Student: What is the starting design, and how does it sit? The target is a winged helix-turn-helix domain-containing protein from Natroniella: MKLNYKIWLENEQGERVMGKGLLALLSFIDQTGSINKAAKELEMSYRAAWGKLNKAEEELGYDLIERRSGGRGGGGSRLTEKGNNLLDKFNKFSKKVDQELNIMFLDFFDR

The binder is a nanobody, numbered sequentially along its chain: EVQLVESGGGVVQPGGSLRLSCVASRITHSMDYMAWYRQTPGNQRDWLATIRSSGSSSYADSVKGRFTVSRDNAKNTVYLQMNSLRPEDTALYYCRDVVYDYWGQGTLVTVSS

Folding the sequences together gives this model.
């Protein structure tokens, strides 16, 4: 028997503002410098990836992606400072939840 | 604590093949987004490929058609099959659990005649 779970964040209206999909998109953009590659990973168009980012930025109240491109051919995309902070915080939060849930699972089911 | 361990690196001649493995231990969830990277000295880690829990995958242009990522969920393992290796593929190769930001310590691949 093993544990599986999902986590996402919502605004006060119950709309999803952060989950594994957006986290993966931000992480991929950070590591590759390419929104196109991130879009392919999520099986969406480049336009849809930007739509997801813009919606998240609207709901968060700040930009996640630098509006000034540093490169050509889609290779110049970067996270803003706040985007990097959000990514880092959600990674650390997810890691902590994973650790705590594993301890609880073993305590309840492996005894 | 989740631990990712890469293996399968080594020395191979140009045109050769290697298969890298990344084994996750003590994982309590599906590995929803697993990725491979490589790093040469003095440079940042370069993304190579990502594989989702669904089996869907994506590749950097520099390795597309030569590298294939795959997974065995029963073994908590992700693989990178590397074919038609070139000297520029020489690097330290890492796997990553993207959501949790877990990284392995890397396995060295050297392509030389």
């Amino acid at each position: 028997m093993k544990l599986n779970y999902k986590i996402w964040l919502e605004n006060e209206q119950g709309e999803r503002v952060m989950g594994k999909g957006l986290l993966a998109l931000l992480s991929f953009i950070d590591q590759t410098g390419s929104i196109n590659k991130a879009a392919k990973e999520l099986e969406m168009s480049y336009r849809a990836a930007w739509g997801k980012l813009n919606k998240a930025e609207e709901e968060l109240g700040y930009d996640l992606i630098e509006r000034r491109s540093g490169g050509r051919g889609g290779g110049g995309s970067r996270l803003t400072e706040k985007g990097n902070n959000l990514l880092d915080k959600f990674n650390k939060f997810s890691k902590k939840v994973d650790q705590e849930l594993n301890i609880m699972f073993l305590d309840f089911f492996d005894r | 604590e989740v631990q990712l361990v890469e293996s399968g690196g080594g020395v191979v001649q140009p045109g050769g093949s290697l298969r890298l493995s990344c084994v996750a231990s003590r994982i309590t969830h599906s590995m929803d987004y697993m990725a491979w990277y490589r790093q040469t000295p003095g440079n940042q880690r370069d993304w190579l490929a990502t594989i989702r829990s669904s089996g869907s995958s994506s590749y950097a242009d520099s390795v597309k058609g030569r590298f294939t990522v795959s997974r065995d969920n029963a073994k908590n393992t992700v693989y990178l099959q590397m074919n038609s290796l070139r000297p520029e593929d020489t690097a330290l190769y890492y796997c990553r659990d993207v959501v949790y930001d877990y990284w392995g310590q890397g396995t060295l691949v050297t392509v030389s005649s």

Tutor: Its CDR1 and CDR3 loops lie against target helices, around K20 and from N91 to N102, while CDR2 meets target E41 and E43. Every structure and binding outcome here comes from computation, not measurement.

Student: Binder D32 forms a salt bridge with target K20. Does D to R at position 32 gain or lose affinity?

Tutor: It loses predicted affinity, and no reliable pose emerges. Arginine probably turns an attraction to the lysine into repulsion.

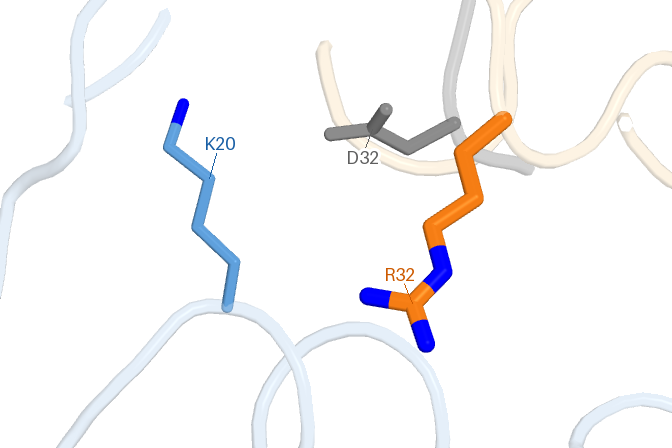
D to R at position 32 beside target K20, with the old side chain gray, the new orange and target residues blue. The close-ups each come from a single predicted structure, whose polar contacts are dashed; the description keeps to bonds found in a majority of the models.

Student: Binder S58 grazes target K40 and E41. Does S to N at position 58 enhance binding?

Tutor: No, predicted binding is about the same. Asparagine hydrogen-bonds to the target's K40 backbone and rests against E43, without evident benefit.

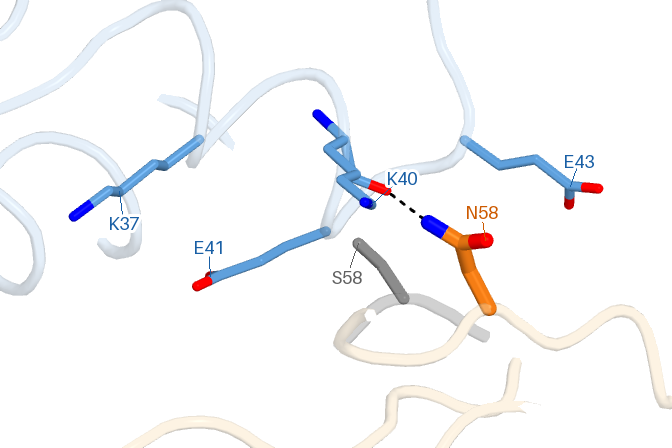
S to N at position 58, with target K37, K40, E41 and E43.

Student: How does D to G at position 32, the partner of target K20, affect affinity?

Tutor: The prediction lowers it and leaves the pose uncertain. Glycine cannot repel lysine, so losing the aspartate itself seems costly.

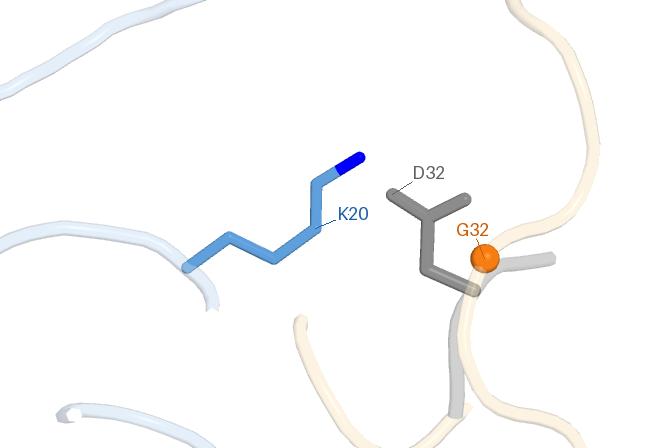
D to G at position 32, with target K20.

Student: Binder T50 lies against target E41, and R96 hydrogen-bonds to target S27. Do T to N at position 50 and R to S at position 96 leave binding unchanged?

Tutor: No, predicted binding goes down, with no dependable pose. Serine may be too short to reach S27, but either change could be responsible.

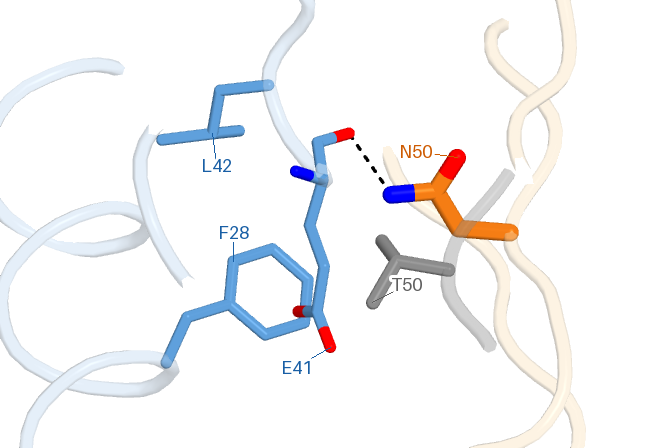
T to N at position 50, with target F28, E41 and L42.

Student: Besides T50 on target E41, binder I51 skims E41 and S58 skims K40 and E41. What do T to L at position 50, I to P at position 51 and S to D at position 58 do to the bound state?

Tutor: It is predicted to be destabilised, its pose unresolved. Proline might distort the strand, or aspartate repel the target's glutamates.

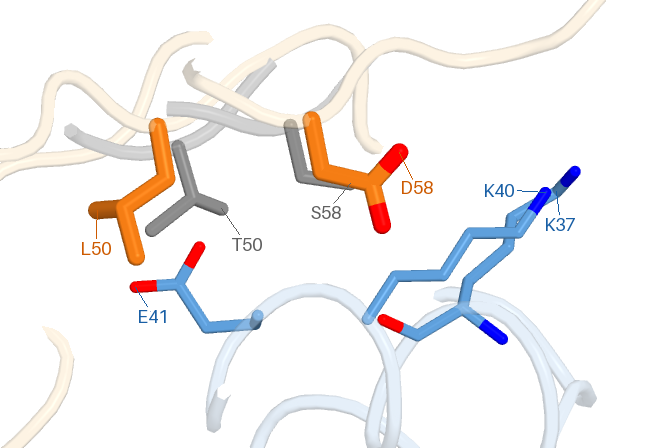
S to D at position 58 and T to L at position 50, laid onto the earlier pose, with target K37, K40 and E41.

Student: Binder Y33 covers target K20, A24 and L42. Does Y to F at position 33 gain or lose affinity?

Tutor: Neither; predicted affinity is conserved. Phenylalanine covers the same residues, suggesting that the hydroxyl is dispensable.

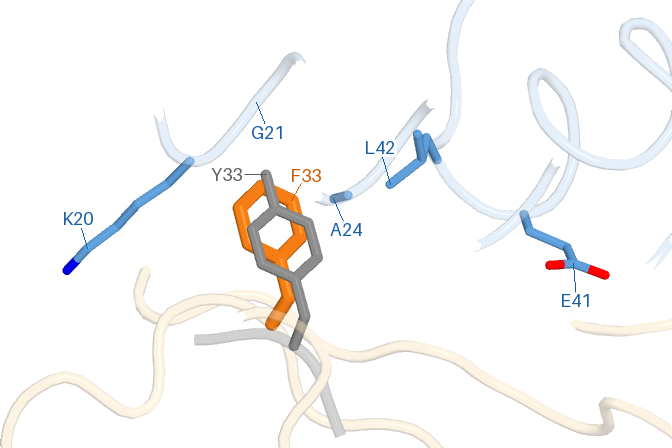
Y to F at position 33, with target K20, A24 and L42.

Student: Binder R52 leans on target E41. Does R to M at position 52 enhance binding?

Tutor: Yes, greatly in the prediction, and this variant becomes the baseline. Methionine settles against target L42 and E43, and binder Y33 gains target G21, though binder S56 loses its bond to E43. A flexible, nonpolar side chain probably suits the leucine better than a charged one.

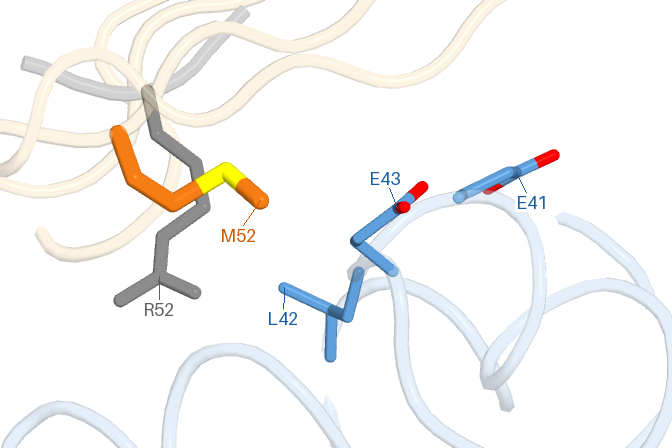
R to M at position 52, with target E41, L42 and E43.

Student: Binder D32 pairs with target K20, R96 bonds to target S27 and Q31, and D101 brushes target N91 and K95. How do D to N at position 32, R to S at position 96 and D to P at position 101 affect affinity?

Tutor: Predicted affinity falls sharply, without a credible pose. Removing several polar partners at once may explain it.

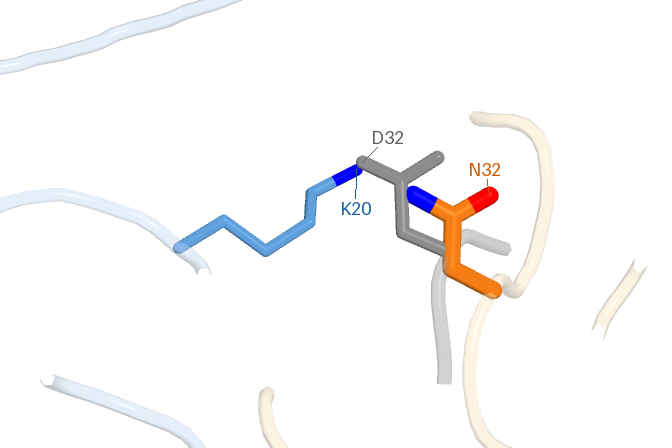
D to N at position 32, with target K20.

Student: Binder S30 grazes target N4 and K20. T50 and S58 bond to the target backbone at E41 and K40, respectively. Do S to Y at position 30, T to V at position 50 and S to D at position 58 leave binding unchanged?

Tutor: No, predicted binding drops steeply and the pose is uncertain. Valine lacks threonine's hydrogen-bonding hydroxyl, one possible cause among several.

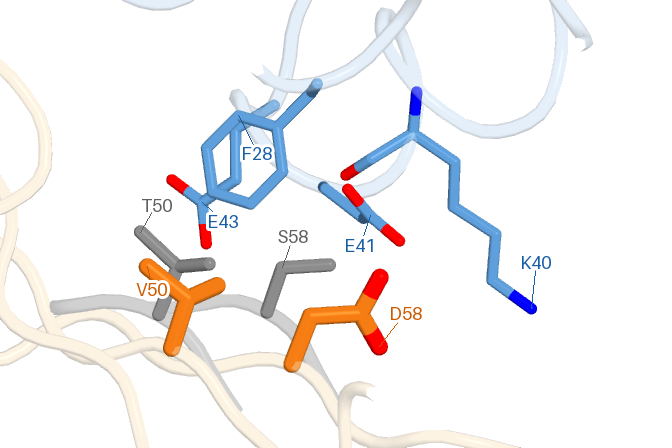
S to D at position 58 and T to V at position 50, with target F28, K40, E41 and E43.

Student: Binder T28 bonds to target D98 and touches N102. What does T to S at position 28 do to the bound state?

Tutor: It is essentially unaltered in the model. Serine touches target L3 and N102 without bonding to D98, so that bonding appears expendable.

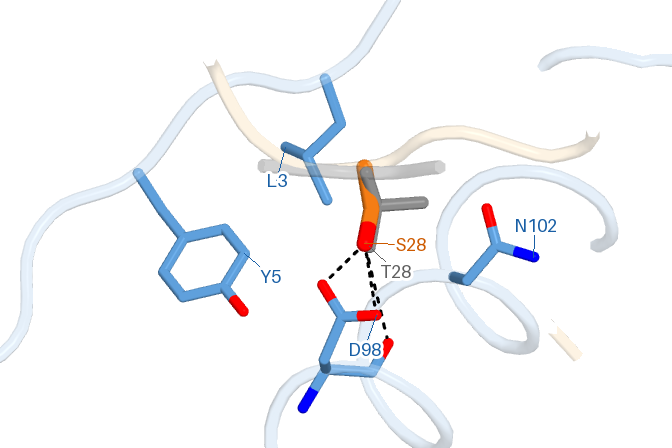
T to S at position 28, with target L3, D98 and N102.

Student: Binder H29 touches target Y5 and bonds to D98, while Y59's backbone bonds to target K40. Do H to F at position 29 and Y to W at position 59 gain or lose affinity?

Tutor: Neither; computed affinity holds. Both new rings make only glancing contact. A new backbone bond from binder Y100 to target K95 may compensate.

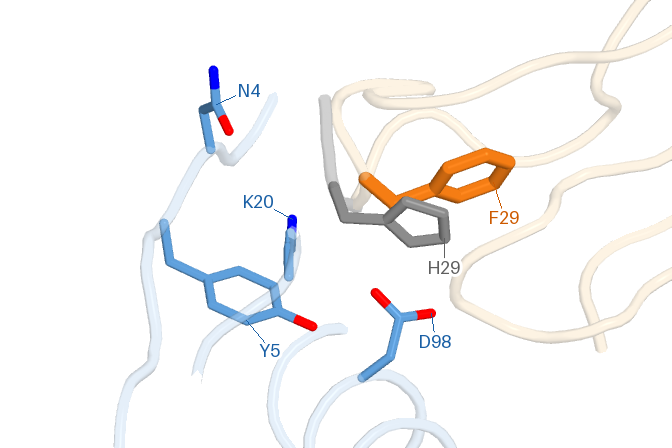
H to F at position 29, with target Y5 and D98.

Student: Binder Y33 spans target K20, G21, A24 and L42, while S58 bonds to target K40 and touches E43. Do Y to D at position 33 and S to T at position 58 enhance binding?

Tutor: No, predicted binding is much reduced, with no trustworthy pose. Aspartate probably suits that largely nonpolar patch poorly, though threonine may contribute.

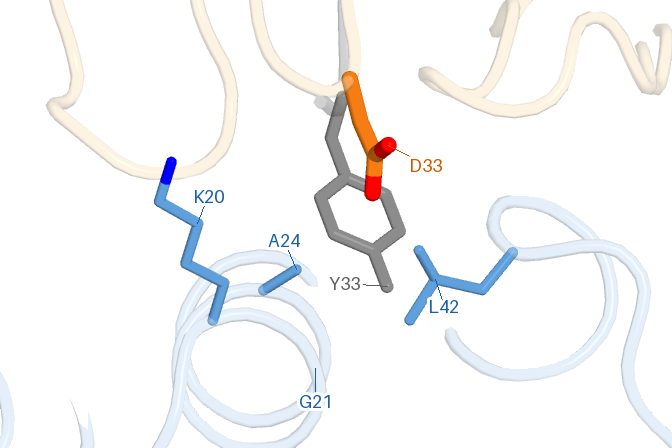
Y to D at position 33, laid onto the earlier pose, with target K20, G21, A24 and L42.

Student: Binder Y100 bonds to target Y5 and touches S94, K95 and D98, while D101 brushes target N91 and K95. How do Y to L at position 100 and D to Q at position 101 affect affinity?

Tutor: They raise predicted affinity, giving a new baseline. Leucine lies against target S94 and K95, glutamine against N91, and binder I27 reaches target F105 and L106. That nonpolar contact may outweigh the lost hydrogen bonds, but neither change can be credited alone.

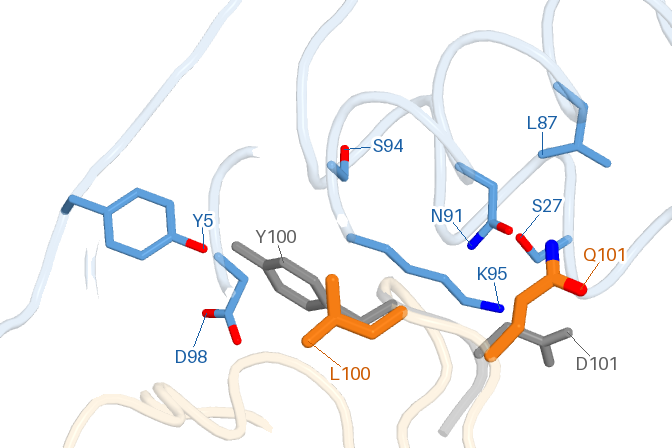
Y to L at position 100 and D to Q at position 101, with target N91, S94 and K95.

Student: Binder V99 touches target K20, and its backbone bonds to target N91. Does V to P at position 99 leave binding unchanged?

Tutor: Yes, roughly, as predicted binding goes. Proline loses that bond but touches target K20 and L23, and binder V98 gains a backbone bond to target S27, perhaps an even trade. The baseline keeps valine.

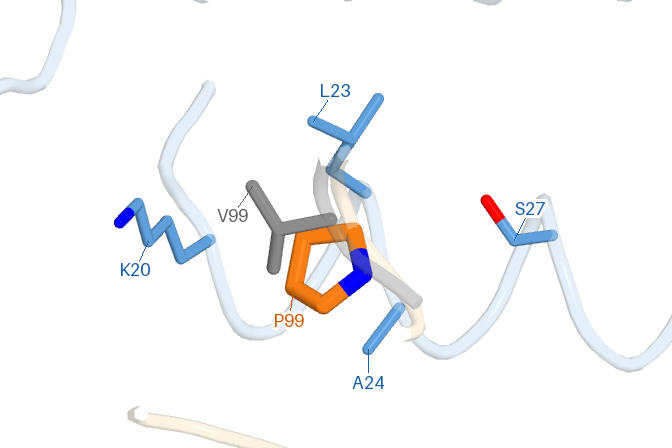
V to P at position 99, with target K20, L23 and S27.

Student: Binder R26 grazes target D98, Y33 covers the target's A24 patch, and Q101 touches target N91. What do R to Y at position 26, Y to V at position 33 and Q to W at position 101 do to the bound state?

Tutor: It is strongly destabilised in the model. Tryptophan reaches target S27, L87, D88 and N91, but Y26 finds no lasting contact and V33 only skims the patch. The missing ring is a plausible cause.

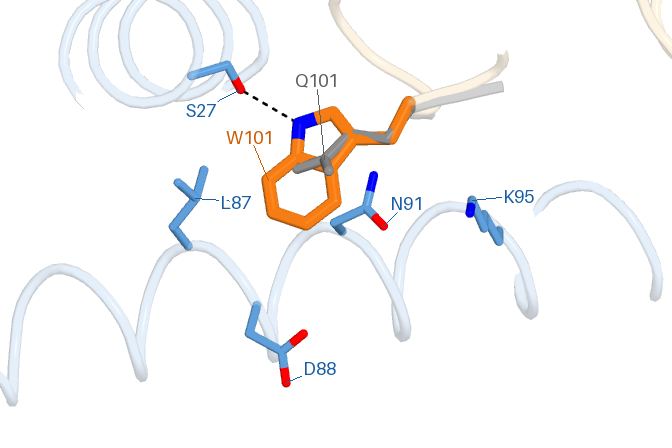
Q to W at position 101, with target S27, L87, D88 and N91.

Student: Binder Y33 covers that patch, and S58 bonds to target K40 and E43. Do Y to H at position 33 and S to T at position 58 gain or lose affinity?

Tutor: They lose much predicted affinity. Histidine keeps target A24 and L42 but misses K20 and G21; threonine keeps the K40 bond but not the one to E43. A smaller, more polar ring may fit less well, though either change could matter.

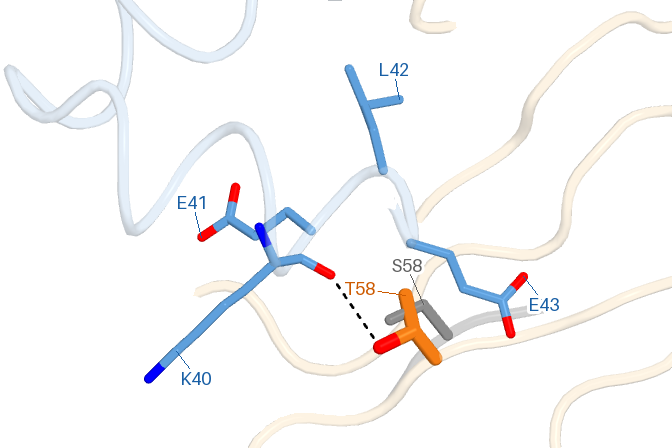
S to T at position 58, with target K40, E41 and E43.

Student: Binder R26 grazes target D98, S57 grazes target E43, and V99 meets target K20 and N91. Do R to Y at position 26, S to V at position 57 and V to P at position 99 enhance binding?

Tutor: Yes, predicted binding improves greatly, and all three enter the baseline. Proline nestles against target K20, L23 and A24, while Y26 and V57 hardly engage. Binder I27 shifts from target F105 and L106 to L3, Y5 and D98. Proline alone is neutral, so the gain presumably needs at least one of the others; contacts don't reveal which.

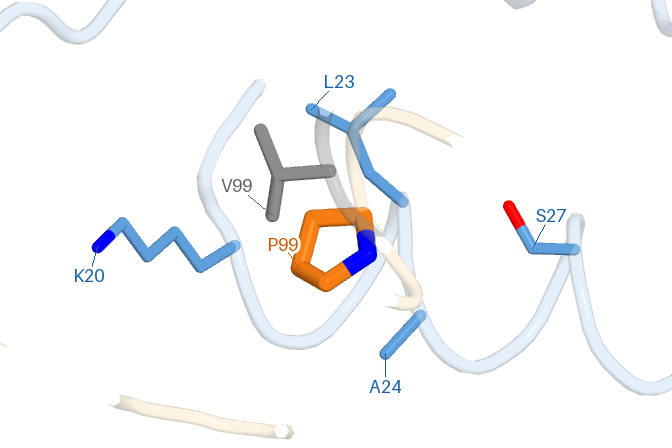
V to P at position 99, with target K20, L23, A24 and S27.

Student: Binder S30's backbone bonds to target K20, while V98 touches target A24 and F28 and bonds to S27. How do S to G at position 30 and V to I at position 98 affect affinity?

Tutor: They lower predicted affinity considerably. Both positions keep their contacts, and binder D32 even regains its salt bridge, so contacts don't explain the loss.

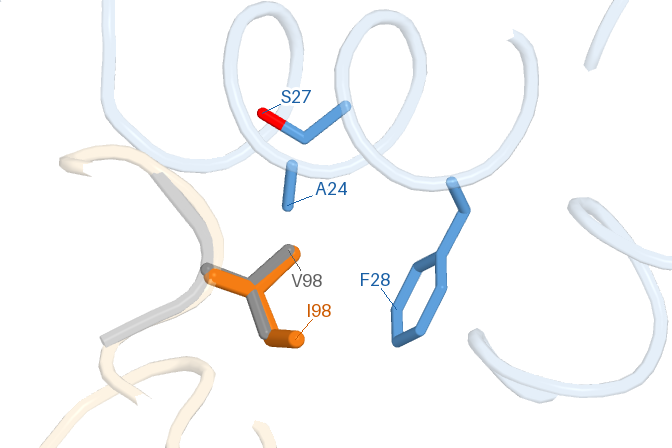
V to I at position 98, with target A24, S27 and F28.

Student: Which design is best overall?

Tutor: The one carrying Y26, M52, V57, P99, L100 and Q101, with a confidently modelled interface and far better predicted binding than the start: EVQLVESGGGVVQPGGSLRLSCVASYITHSMDYMAWYRQTPGNQRDWLATIMSSGSVSYADSVKGRFTVSRDNAKNTVYLQMNSLRPEDTALYYCRDVPLQYWGQGTLVTVSS

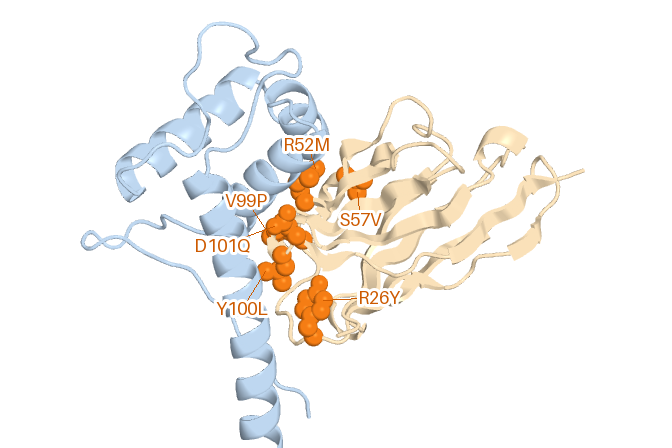
The final complex, target pale blue and binder pale orange, with side chains differing from the start as orange spheres.

Student: What does this target want from a binder?

Tutor: The predictions favor nonpolar cover of target K20, L23, A24, F28 and L42: tyrosine or phenylalanine at binder position 33, methionine at 52, valine at 98, and proline at 99 alongside Y26 and V57. Binder T50, S56 and S58 supply hydrogen bonds along target K40 to E43, with asparagine tolerated at 58. Binder I27 sits against target L3 to Y5, and L100 and Q101 against target F90 and L87.

They disfavor replacing binder D32, although its salt bridge is absent from the final model. From combined changes only, they also caution against small or charged residues at 33, aspartate or threonine at 58, replacing T50 or R96, and pairing G30 with I98.